Researcher: The target is a short-chain dehydrogenase from a Gammaproteobacteria bacterium.

Target sequence: MHIAGKKITLTGATGGIGKALLSLLGSAADIQLIKRDTHGDLVDNLETICLQIQAFDPDIIIHLAGFNEFALSEDQHYNRLIDVNLRIPMEITQRLLPQLKRKKQAQVVFIGSMMGLISMPYYTGYVAAKAGLKGYADSLRRELGATQITITHVVPRAVDTAMNTAQSREVHSLTGVKHDTPESVAQIILNAIKHEKREVRIGFPERLFAIIQSLFPRLIDSGLSKNNRVSEQVLEKRVNQS

Starting minibinder sequence: SEELDALIELVRELVEEMRDFFGVDEDLKQDAMDALDTGDEEVVIDVIHEWLSLFMRLMQAYFGGGSDYESY

Co-folded model of the target and the binder:
């Protein structure tokens, strides 16, 4: 899709990828930013936000908003995890479909996660939400196959971000290879929009994930409790400190 | 021992795939390969624990949080 003169609605634009994407779009498009400090919480203000998006009448909707939680399953906030990562993008998209169907060209972009493709312990709500988002995007794409609406699902690769500075230094000490920058990931998203791609999986490691999934049961069944004990100790410290 | 040999080969593949995907340091990879060459079950289990822990940390660092999430 040619971006010049298009109207773009973007949620979750405060992160490194979102900022980089805004920089790449520049003044070429008319951009509506849905932000917490301007529009309030997505969950609490969904109806008003949908009305504002409808009034803007976008050609492209990019769902970047999300959050993750590392906790024991009984301590996770499943309502927030499902609402922000899954329900909100689904409901905004649902509300906008009639308008999008009347456009000459339209796109909806969903940002997935590697954790939606491989099930990690202690991320149960996030894994469920991101796996569901993939299923939603795939189903909707097939439903809309005869229309001019493109559904794009992007699974971001590892990105060095400022938000996890201590973890970033640990990662750099453990790895000797290039990481994608927020700018390179934003460029891949922009190219996916321009070329109307269905799904972008940047270097998806299918074999790695298959091996990991085969080994997790062996850790439980063989009594390899050492790894689980460390993770549980970290989570117990978080609970005791709250 | 046939089960142990199959497990050793699976862990060798894990180490290679981790290096290919995350770019894990070559010295860390070689240390793991040397440990696996011992054929000692306790050493193999220790390698599994270490590298699954590494996988979880790298996944968390790259995908568990970050700047593309908005607080609510």
């Amino acid at each position: 899709m040619h971006i010049a003169g298009k109207k773009i609605t973007l949620t979750g634009a405060t992160g490194g990828i979102g900022k980089a994407l805004l920089s790449l779009l520049g003044s070429a498009a008319d951009i509506q930013l849905i932000k917490r400090d301007t529009h309030g919480d997505l969950v609490d203000n969904l109806e008003t936000i949908c009305l504002q998006i409808q009034a803007f009448d976008p050609d492209i909707i990019i769902h970047l908003a999300g959050f993750n939680e590392f906790a024991l399953s009984e301590d996770q906030h499943y309502n927030r995890l499902i609402d922000v990562n899954l329900r909100i993008p689904m409901e905004i998209t649902q509300r906008l479909l009639p308008q999008l169907k009347r456009k000459k060209q339209a796109q909806v972009v969903f940002i997935g996660s590697m954790m939606g493709l491989i099930s990690m312990p202690y991320y149960t709500g996030y894994v469920a939400a991101k796996a569901g988002l993939k299923g939603y995007a795939d189903s909707l794409r097939r439903e809309l196959g005869a229309t001019q609406i493109t559904i794009t699902h992007v699974v971001p690769r590892a990105v060095d971000t400022a938000m996890n500075t201590a973890q970033s230094r640990e990662v750099h000490s453990l790895t000797g290879v290039k990481h994608d920058t927020p700018e390179s990931v934003a460029q891949i998203i922009l190219n996916a929009i321009k070329h109307e791609k269905r799904e972008v999986r940047i270097g998806f490691p299918e074999r790695l994930f298959a091996i990991i999934q085969s080994l997790f049961p062996r850790l439980i069944d063989s009594g390899l409790s050492k790894n689980n004990r460390v993770s549980e100790q970290v989570l117990e410290k978080r609970v005791n400190q709250s | 021992s046939e089960e142990l040999d199959a497990l050793i080969e699976l862990v060798r593949e894990l180490v290679e795939e981790m290096r290919d995907f995350f770019g894990v340091d070559e010295d860390l990879k070689q240390d793991a390969m040397d440990a696996l060459d011992t054929g000692d079950e306790e050493v193999v289990i220790d390698v599994i624990h270490e590298w699954l822990s590494l996988f979880m940390r790298l996944m968390q660092a790259y995908f568990g949080g970050g700047s593309d999430y908005e607080s609510y």

Modeller: All structures and outcomes here are computed rather than measured, and real binding may differ.

Researcher: What do the binder edits E13->K, L28->A and M59->W do?

Modeller: Computed binding goes down, and the variant's placement is uncertain. Originally, E13 in the binder's first helix forms a salt bridge with target R207, L28 in the second touches target L174, and M59 in the third meets target M120 and F209. Charge repulsion, lost packing or crowding could each contribute.

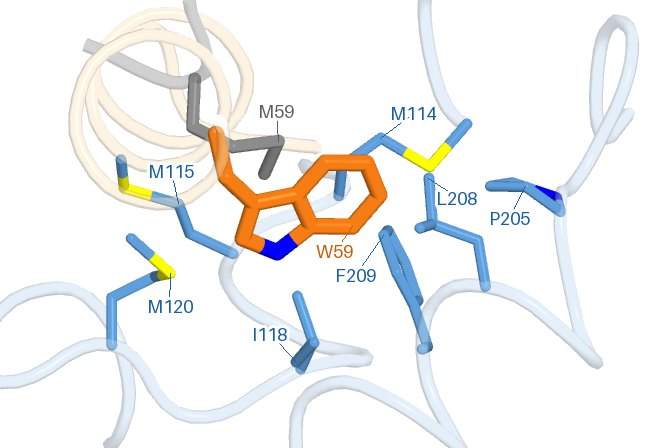
M59->W overlaid on the earlier pose near target M120 and F209, with the old side chain gray, the new orange and target residues blue. Throughout, dashed lines are the polar contacts of just the one model drawn; only those that persist from model to model count as bonds in the text.

Researcher: From the starting design again, what about M56->E, Q60->P, F63->Y and S67->A?

Modeller: The modelled interaction gets much weaker, with no reliable pose. Beforehand, binder M56 rests against target M120 and P121, and binder F63 against target M114, R157 and A158. Added polarity may suit these patches poorly, and proline may distort the third helix.

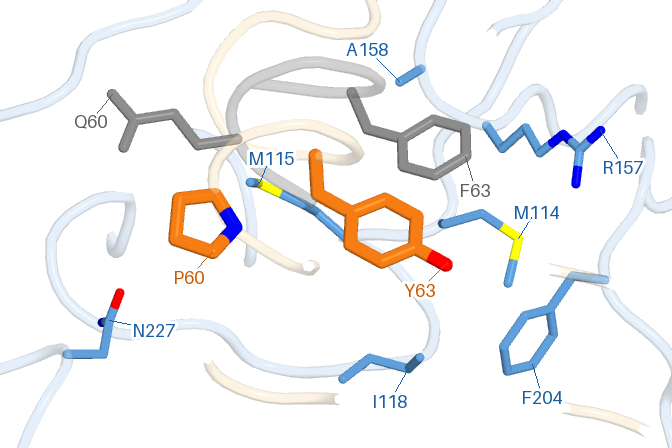
F63->Y and Q60->P, with target M114, R157 and A158.

Researcher: And E13->W, M59->I, F63->Q and G64->M?

Modeller: The predicted effect is strongly negative, and the new contacts are unclear. Glutamine removes the ring beside target M114, while methionine may restrict the loop where binder G64 hydrogen-bonds to target N68. Tryptophan also cannot keep the salt bridge to target R207.

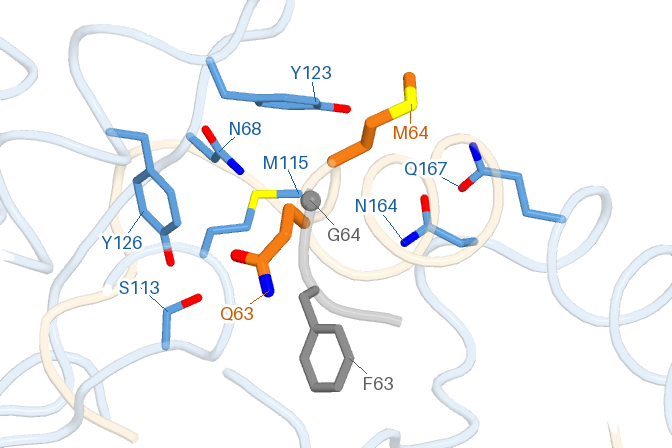
F63->Q and G64->M overlaid on the earlier pose, with target N68, M115 and Y123.

Researcher: How do E17->M, G23->Y and H49->Y fare?

Modeller: They are predicted to diminish binding, leaving the pose unsettled. In the starting design, binder G23 makes a backbone hydrogen bond with target G176, possibly in a loop shape that tyrosine adopts less easily. The other edits could disturb packing on target R207, L208 and K226.

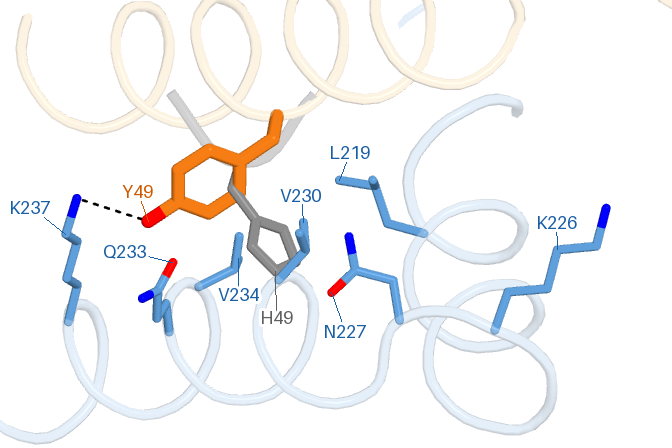
H49->Y, with target L219, K226 and N227.

Researcher: What happens with I45->W, S53->E and M56->F in the third helix?

Modeller: Computed binding goes up, making this the current lead. Binder I45 has no steady contact, whereas the larger W45 reaches target R218. Binder F56 keeps methionine's partners, target M120 and P121, and E53 only grazes target N227, as serine does. Binder Y72 also gains target L42. Extra aromatic surface may help, though no edit is isolated.

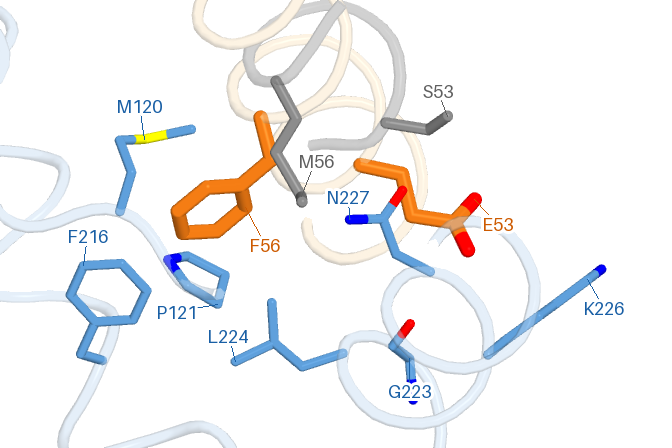
M56->F and S53->E, with target M120, P121 and N227.

Researcher: On that background, what about F22->L, L52->K, G65->A and E70->N?

Modeller: Computed binding falls sharply, and no dependable pose emerges. In the current lead, L52 lies against target L215 and L219, while the other edited positions make little contact. Placing a charge beside those leucines is a plausible cause.

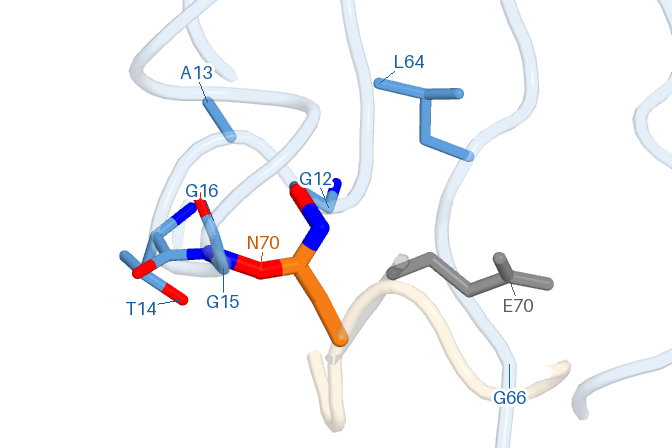
E70->N, with target G12, G15 and G66.

Researcher: What follows from F55->T, F63->R, S71->L and Y72->E?

Modeller: The predicted effect is heavily negative, with the placement unresolved. Binder F55 normally nestles among target I118, M120, L208, F209 and I212, a hydrophobic patch that threonine probably cannot fill. Arginine at binder 63 might repel target R157, and leucine lacks the hydroxyl that binder S71 offers target T14.

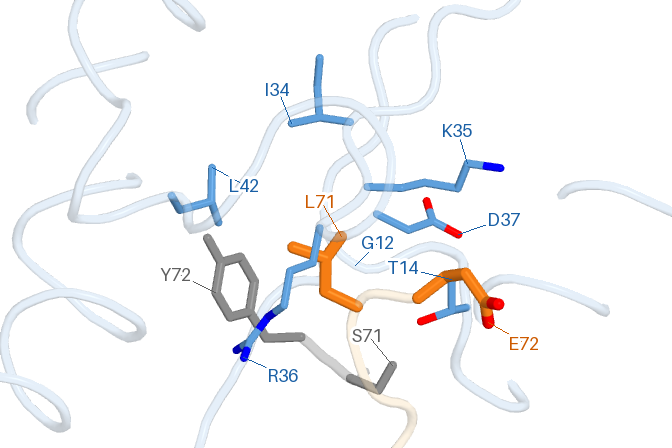
Y72->E and S71->L overlaid on the earlier pose, with target T14, R36 and L42.

Researcher: And G66->T, D68->F, E70->F and Y72->T, all in the tail?

Modeller: The modelled interaction gets weaker. Binder T66 gains a hydrogen bond to target Y126, F68 reaches target M163, and F70 takes over target D41 and L42. However, T72 loses tyrosine's contacts, including target R36 and G40, and binder Y69 leaves target I17. The new contacts apparently fail to compensate.

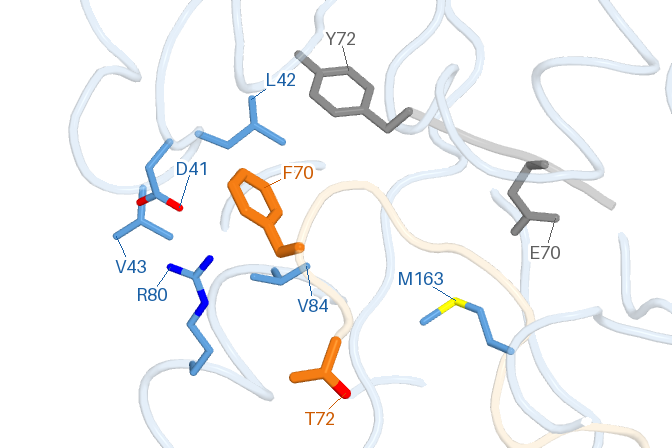
Y72->T and E70->F with target D41 and L42, the old binder overlaid on the new pose.

Researcher: What does a round with L14->T, E17->D, M18->L and R57->E give?

Modeller: A large drop in computed binding, without a trustworthy pose. Threonine offers less hydrophobic surface where binder L14 meets target I211 and I212. Binder R57 pairs with target E170, so glutamate there could turn attraction into repulsion.

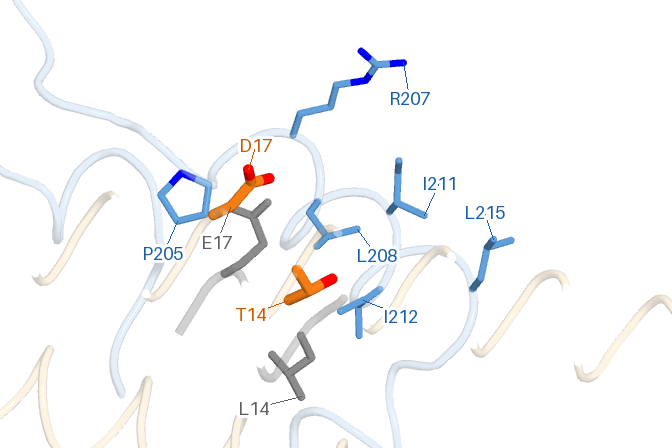
L14->T and E17->D, with target R207, L208, I211 and I212.

Researcher: How about H49->R, F55->M and Q60->K?

Modeller: These are predicted to diminish binding greatly, and the binder cannot be placed with confidence. Flexible methionine may fill the patch around target F209 less well than a ring. The other edits put positive charges where the current lead touches target L219, F70 and Y123.

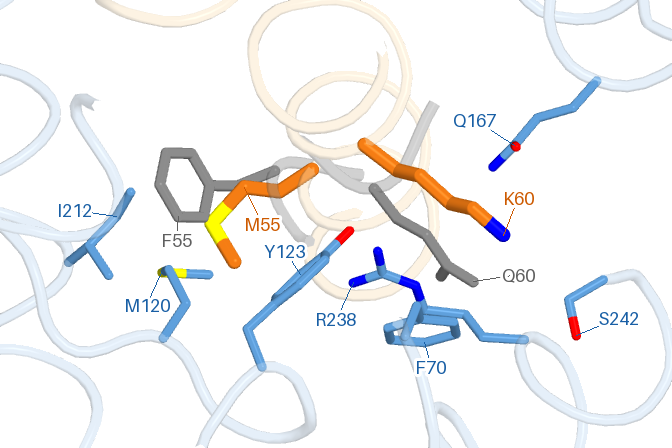
Q60->K and F55->M, with target F70, M120, Y123 and I212.

Researcher: And I48->A, R57->M, Q60->A and S67->T?

Modeller: The modelled interaction gets stronger, and all four edits join the current lead. Binder M57 trades arginine's salt bridge for packing against target Q167, E170, V171, K226 and N227. Binder A48 settles on target L219, A60 meets target Q167 instead of F70 and Y123, and T67 hydrogen-bonds to the backbone of target N68. The pose shifts, bringing binder L7 and L10 onto target F216. Smaller side chains may together permit this seating.

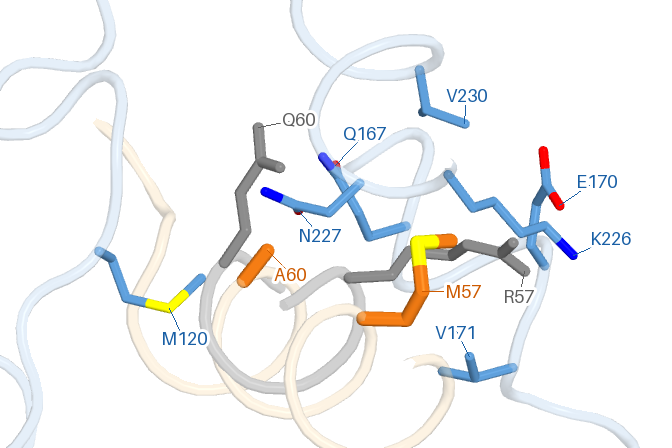
R57->M and Q60->A, with target Q167, E170, V171 and K226.

Researcher: From there, what do F56->L, A60->Q and Y69->S do?

Modeller: Computed binding declines. Binder L56 keeps target M120 and L224 but loses F209, I220 and G223, while binder S69 gives up tyrosine's packing on target R36, F67 and V84. Binder Q60 returns to target F70 and Y123, and the first helix slips off target F216, suggesting a partial return to the earlier seating.

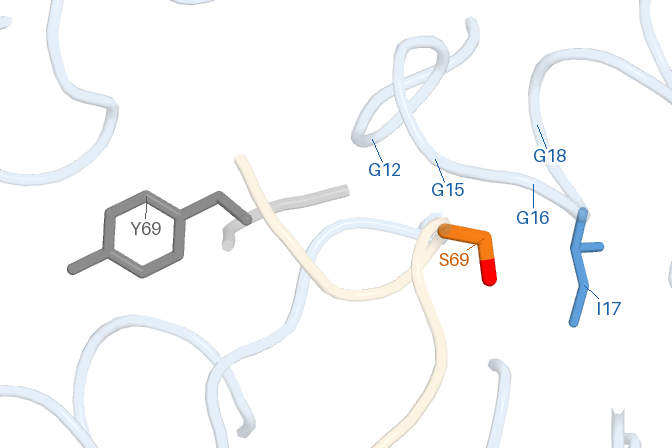
Y69->S with target G15, G16 and I17, the old binder overlaid on the new pose.

Researcher: What about E53->S, F56->E and M57->R?

Modeller: The predicted effect is negative. Binder S53 hydrogen-bonds to target N227 and R57 regains its salt bridge with target E170, but much of the packing by binder F56 and M57 disappears. Binder L7 and L10 again leave target F216. The polar bonds seem a poor exchange.

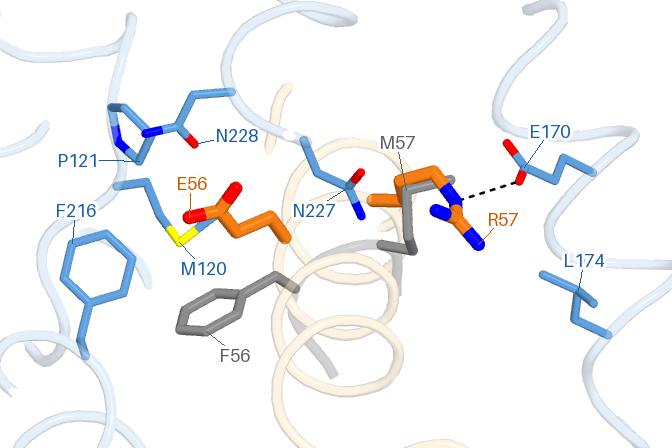
F56->E and M57->R, with target M120, E170 and F216.

Researcher: How do M18->Y, F21->K, A48->L and E70->D turn out?

Modeller: The modelled interaction weakens substantially. Binder Y18 loses methionine's contact with target F204. Binder K21 keeps a backbone hydrogen bond to target R157 but sheds the ring's packing on target M114, I202 and F204. Binder L48 still touches target L219, and D70 gains a hydrogen bond to target T14, so the first helix's losses are the likelier explanation.

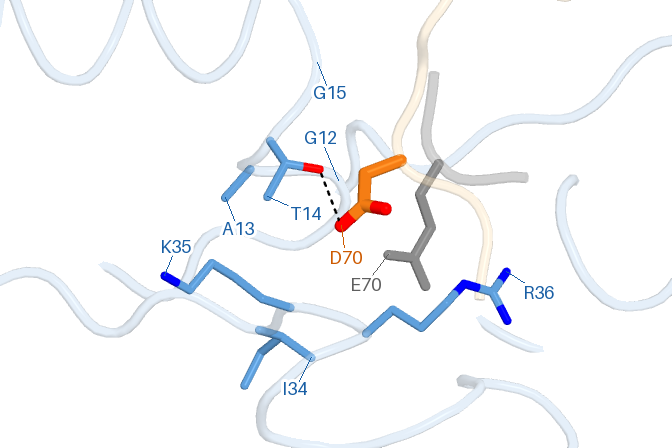
E70->D, with target G12, T14 and G15.

Researcher: And E13->D, E53->P, F55->M and L58->E?

Modeller: Computed binding drops steeply, leaving no credible pose. Proline may kink the third helix, methionine removes the ring contacting target I118, F204 and F209, and glutamate puts charge where binder L58 meets target V171. Their contributions cannot be separated.

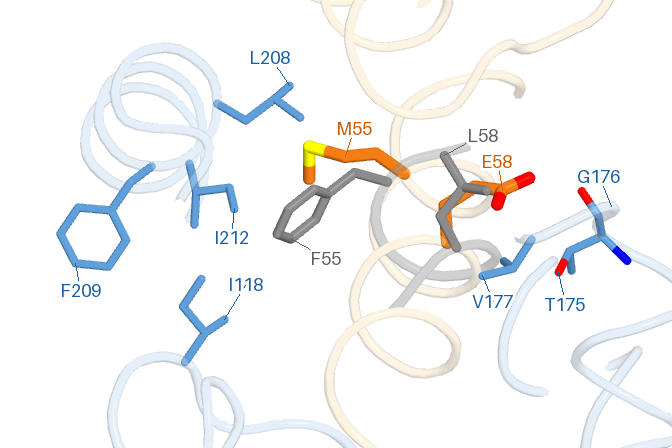
F55->M and L58->E, with target I118, T175 and F209.

Researcher: What happens with E3->R, D25->N, Y62->N and D68->N?

Modeller: They are predicted to boost binding and are carried forward. Unlike glutamate, binder R3 reaches target F216 and hydrogen-bonds to the backbone of target L215. In the binder's loop, N25 keeps its backbone bond to target L174 and adds a hydrogen bond to the backbone of target S173. Both new side chains are hydrogen donors, which may suit those carbonyls. Binder N68 remains peripheral, and N62 loses tyrosine's contacts with target V177, K178 and H179, so not every edit necessarily helps.

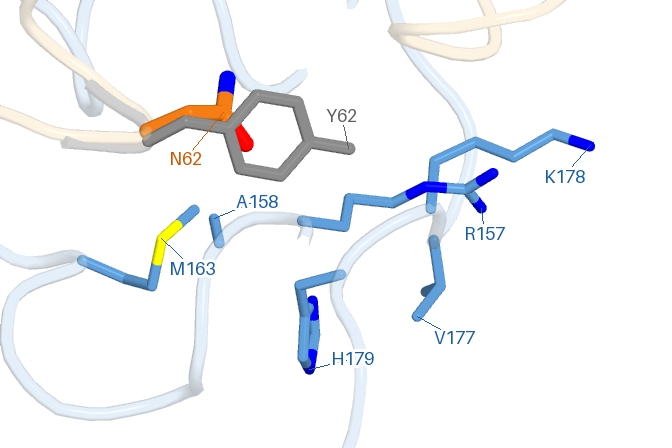
Y62->N, with target A158, V177, K178 and H179.

Researcher: Which design is best overall?

Modeller: That one, with far stronger predicted binding than the start. It carries E3->R, D25->N, I45->W, I48->A, S53->E, M56->F, R57->M, Q60->A, Y62->N, S67->T and D68->N.

Final sequence: SERLDALIELVRELVEEMRDFFGVNEDLKQDAMDALDTGDEEVVWDVAHEWLELFFMLMAANFGGGTNYESY

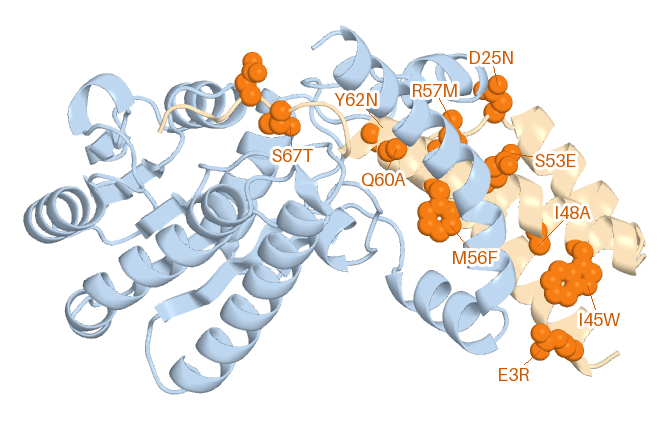
The final complex, with the target pale blue, the binder pale orange and side chains that differ from the start as orange spheres.

Researcher: What does this target want from a binder?

Modeller: The predictions favor broad hydrophobic packing, although grouped edits make each position's preference an inference. Aromatic rings at binder 21, 55, 56 and 63 cover the region around target M114, M120, F204 and F209. Binder L10, W45 and L52 engage the stretch from target I211 to I220, and methionine at 57, accompanied by alanines at 48 and 60, appears preferable to the original salt bridge.

At the edges, the predictions favor hydrogen donors at binder 3 and 25 and tyrosines at 69 and 72. They disfavor shrinking the central rings, adding charge at binder 21, 52, 56, 58 or 63, and placing proline in the third helix.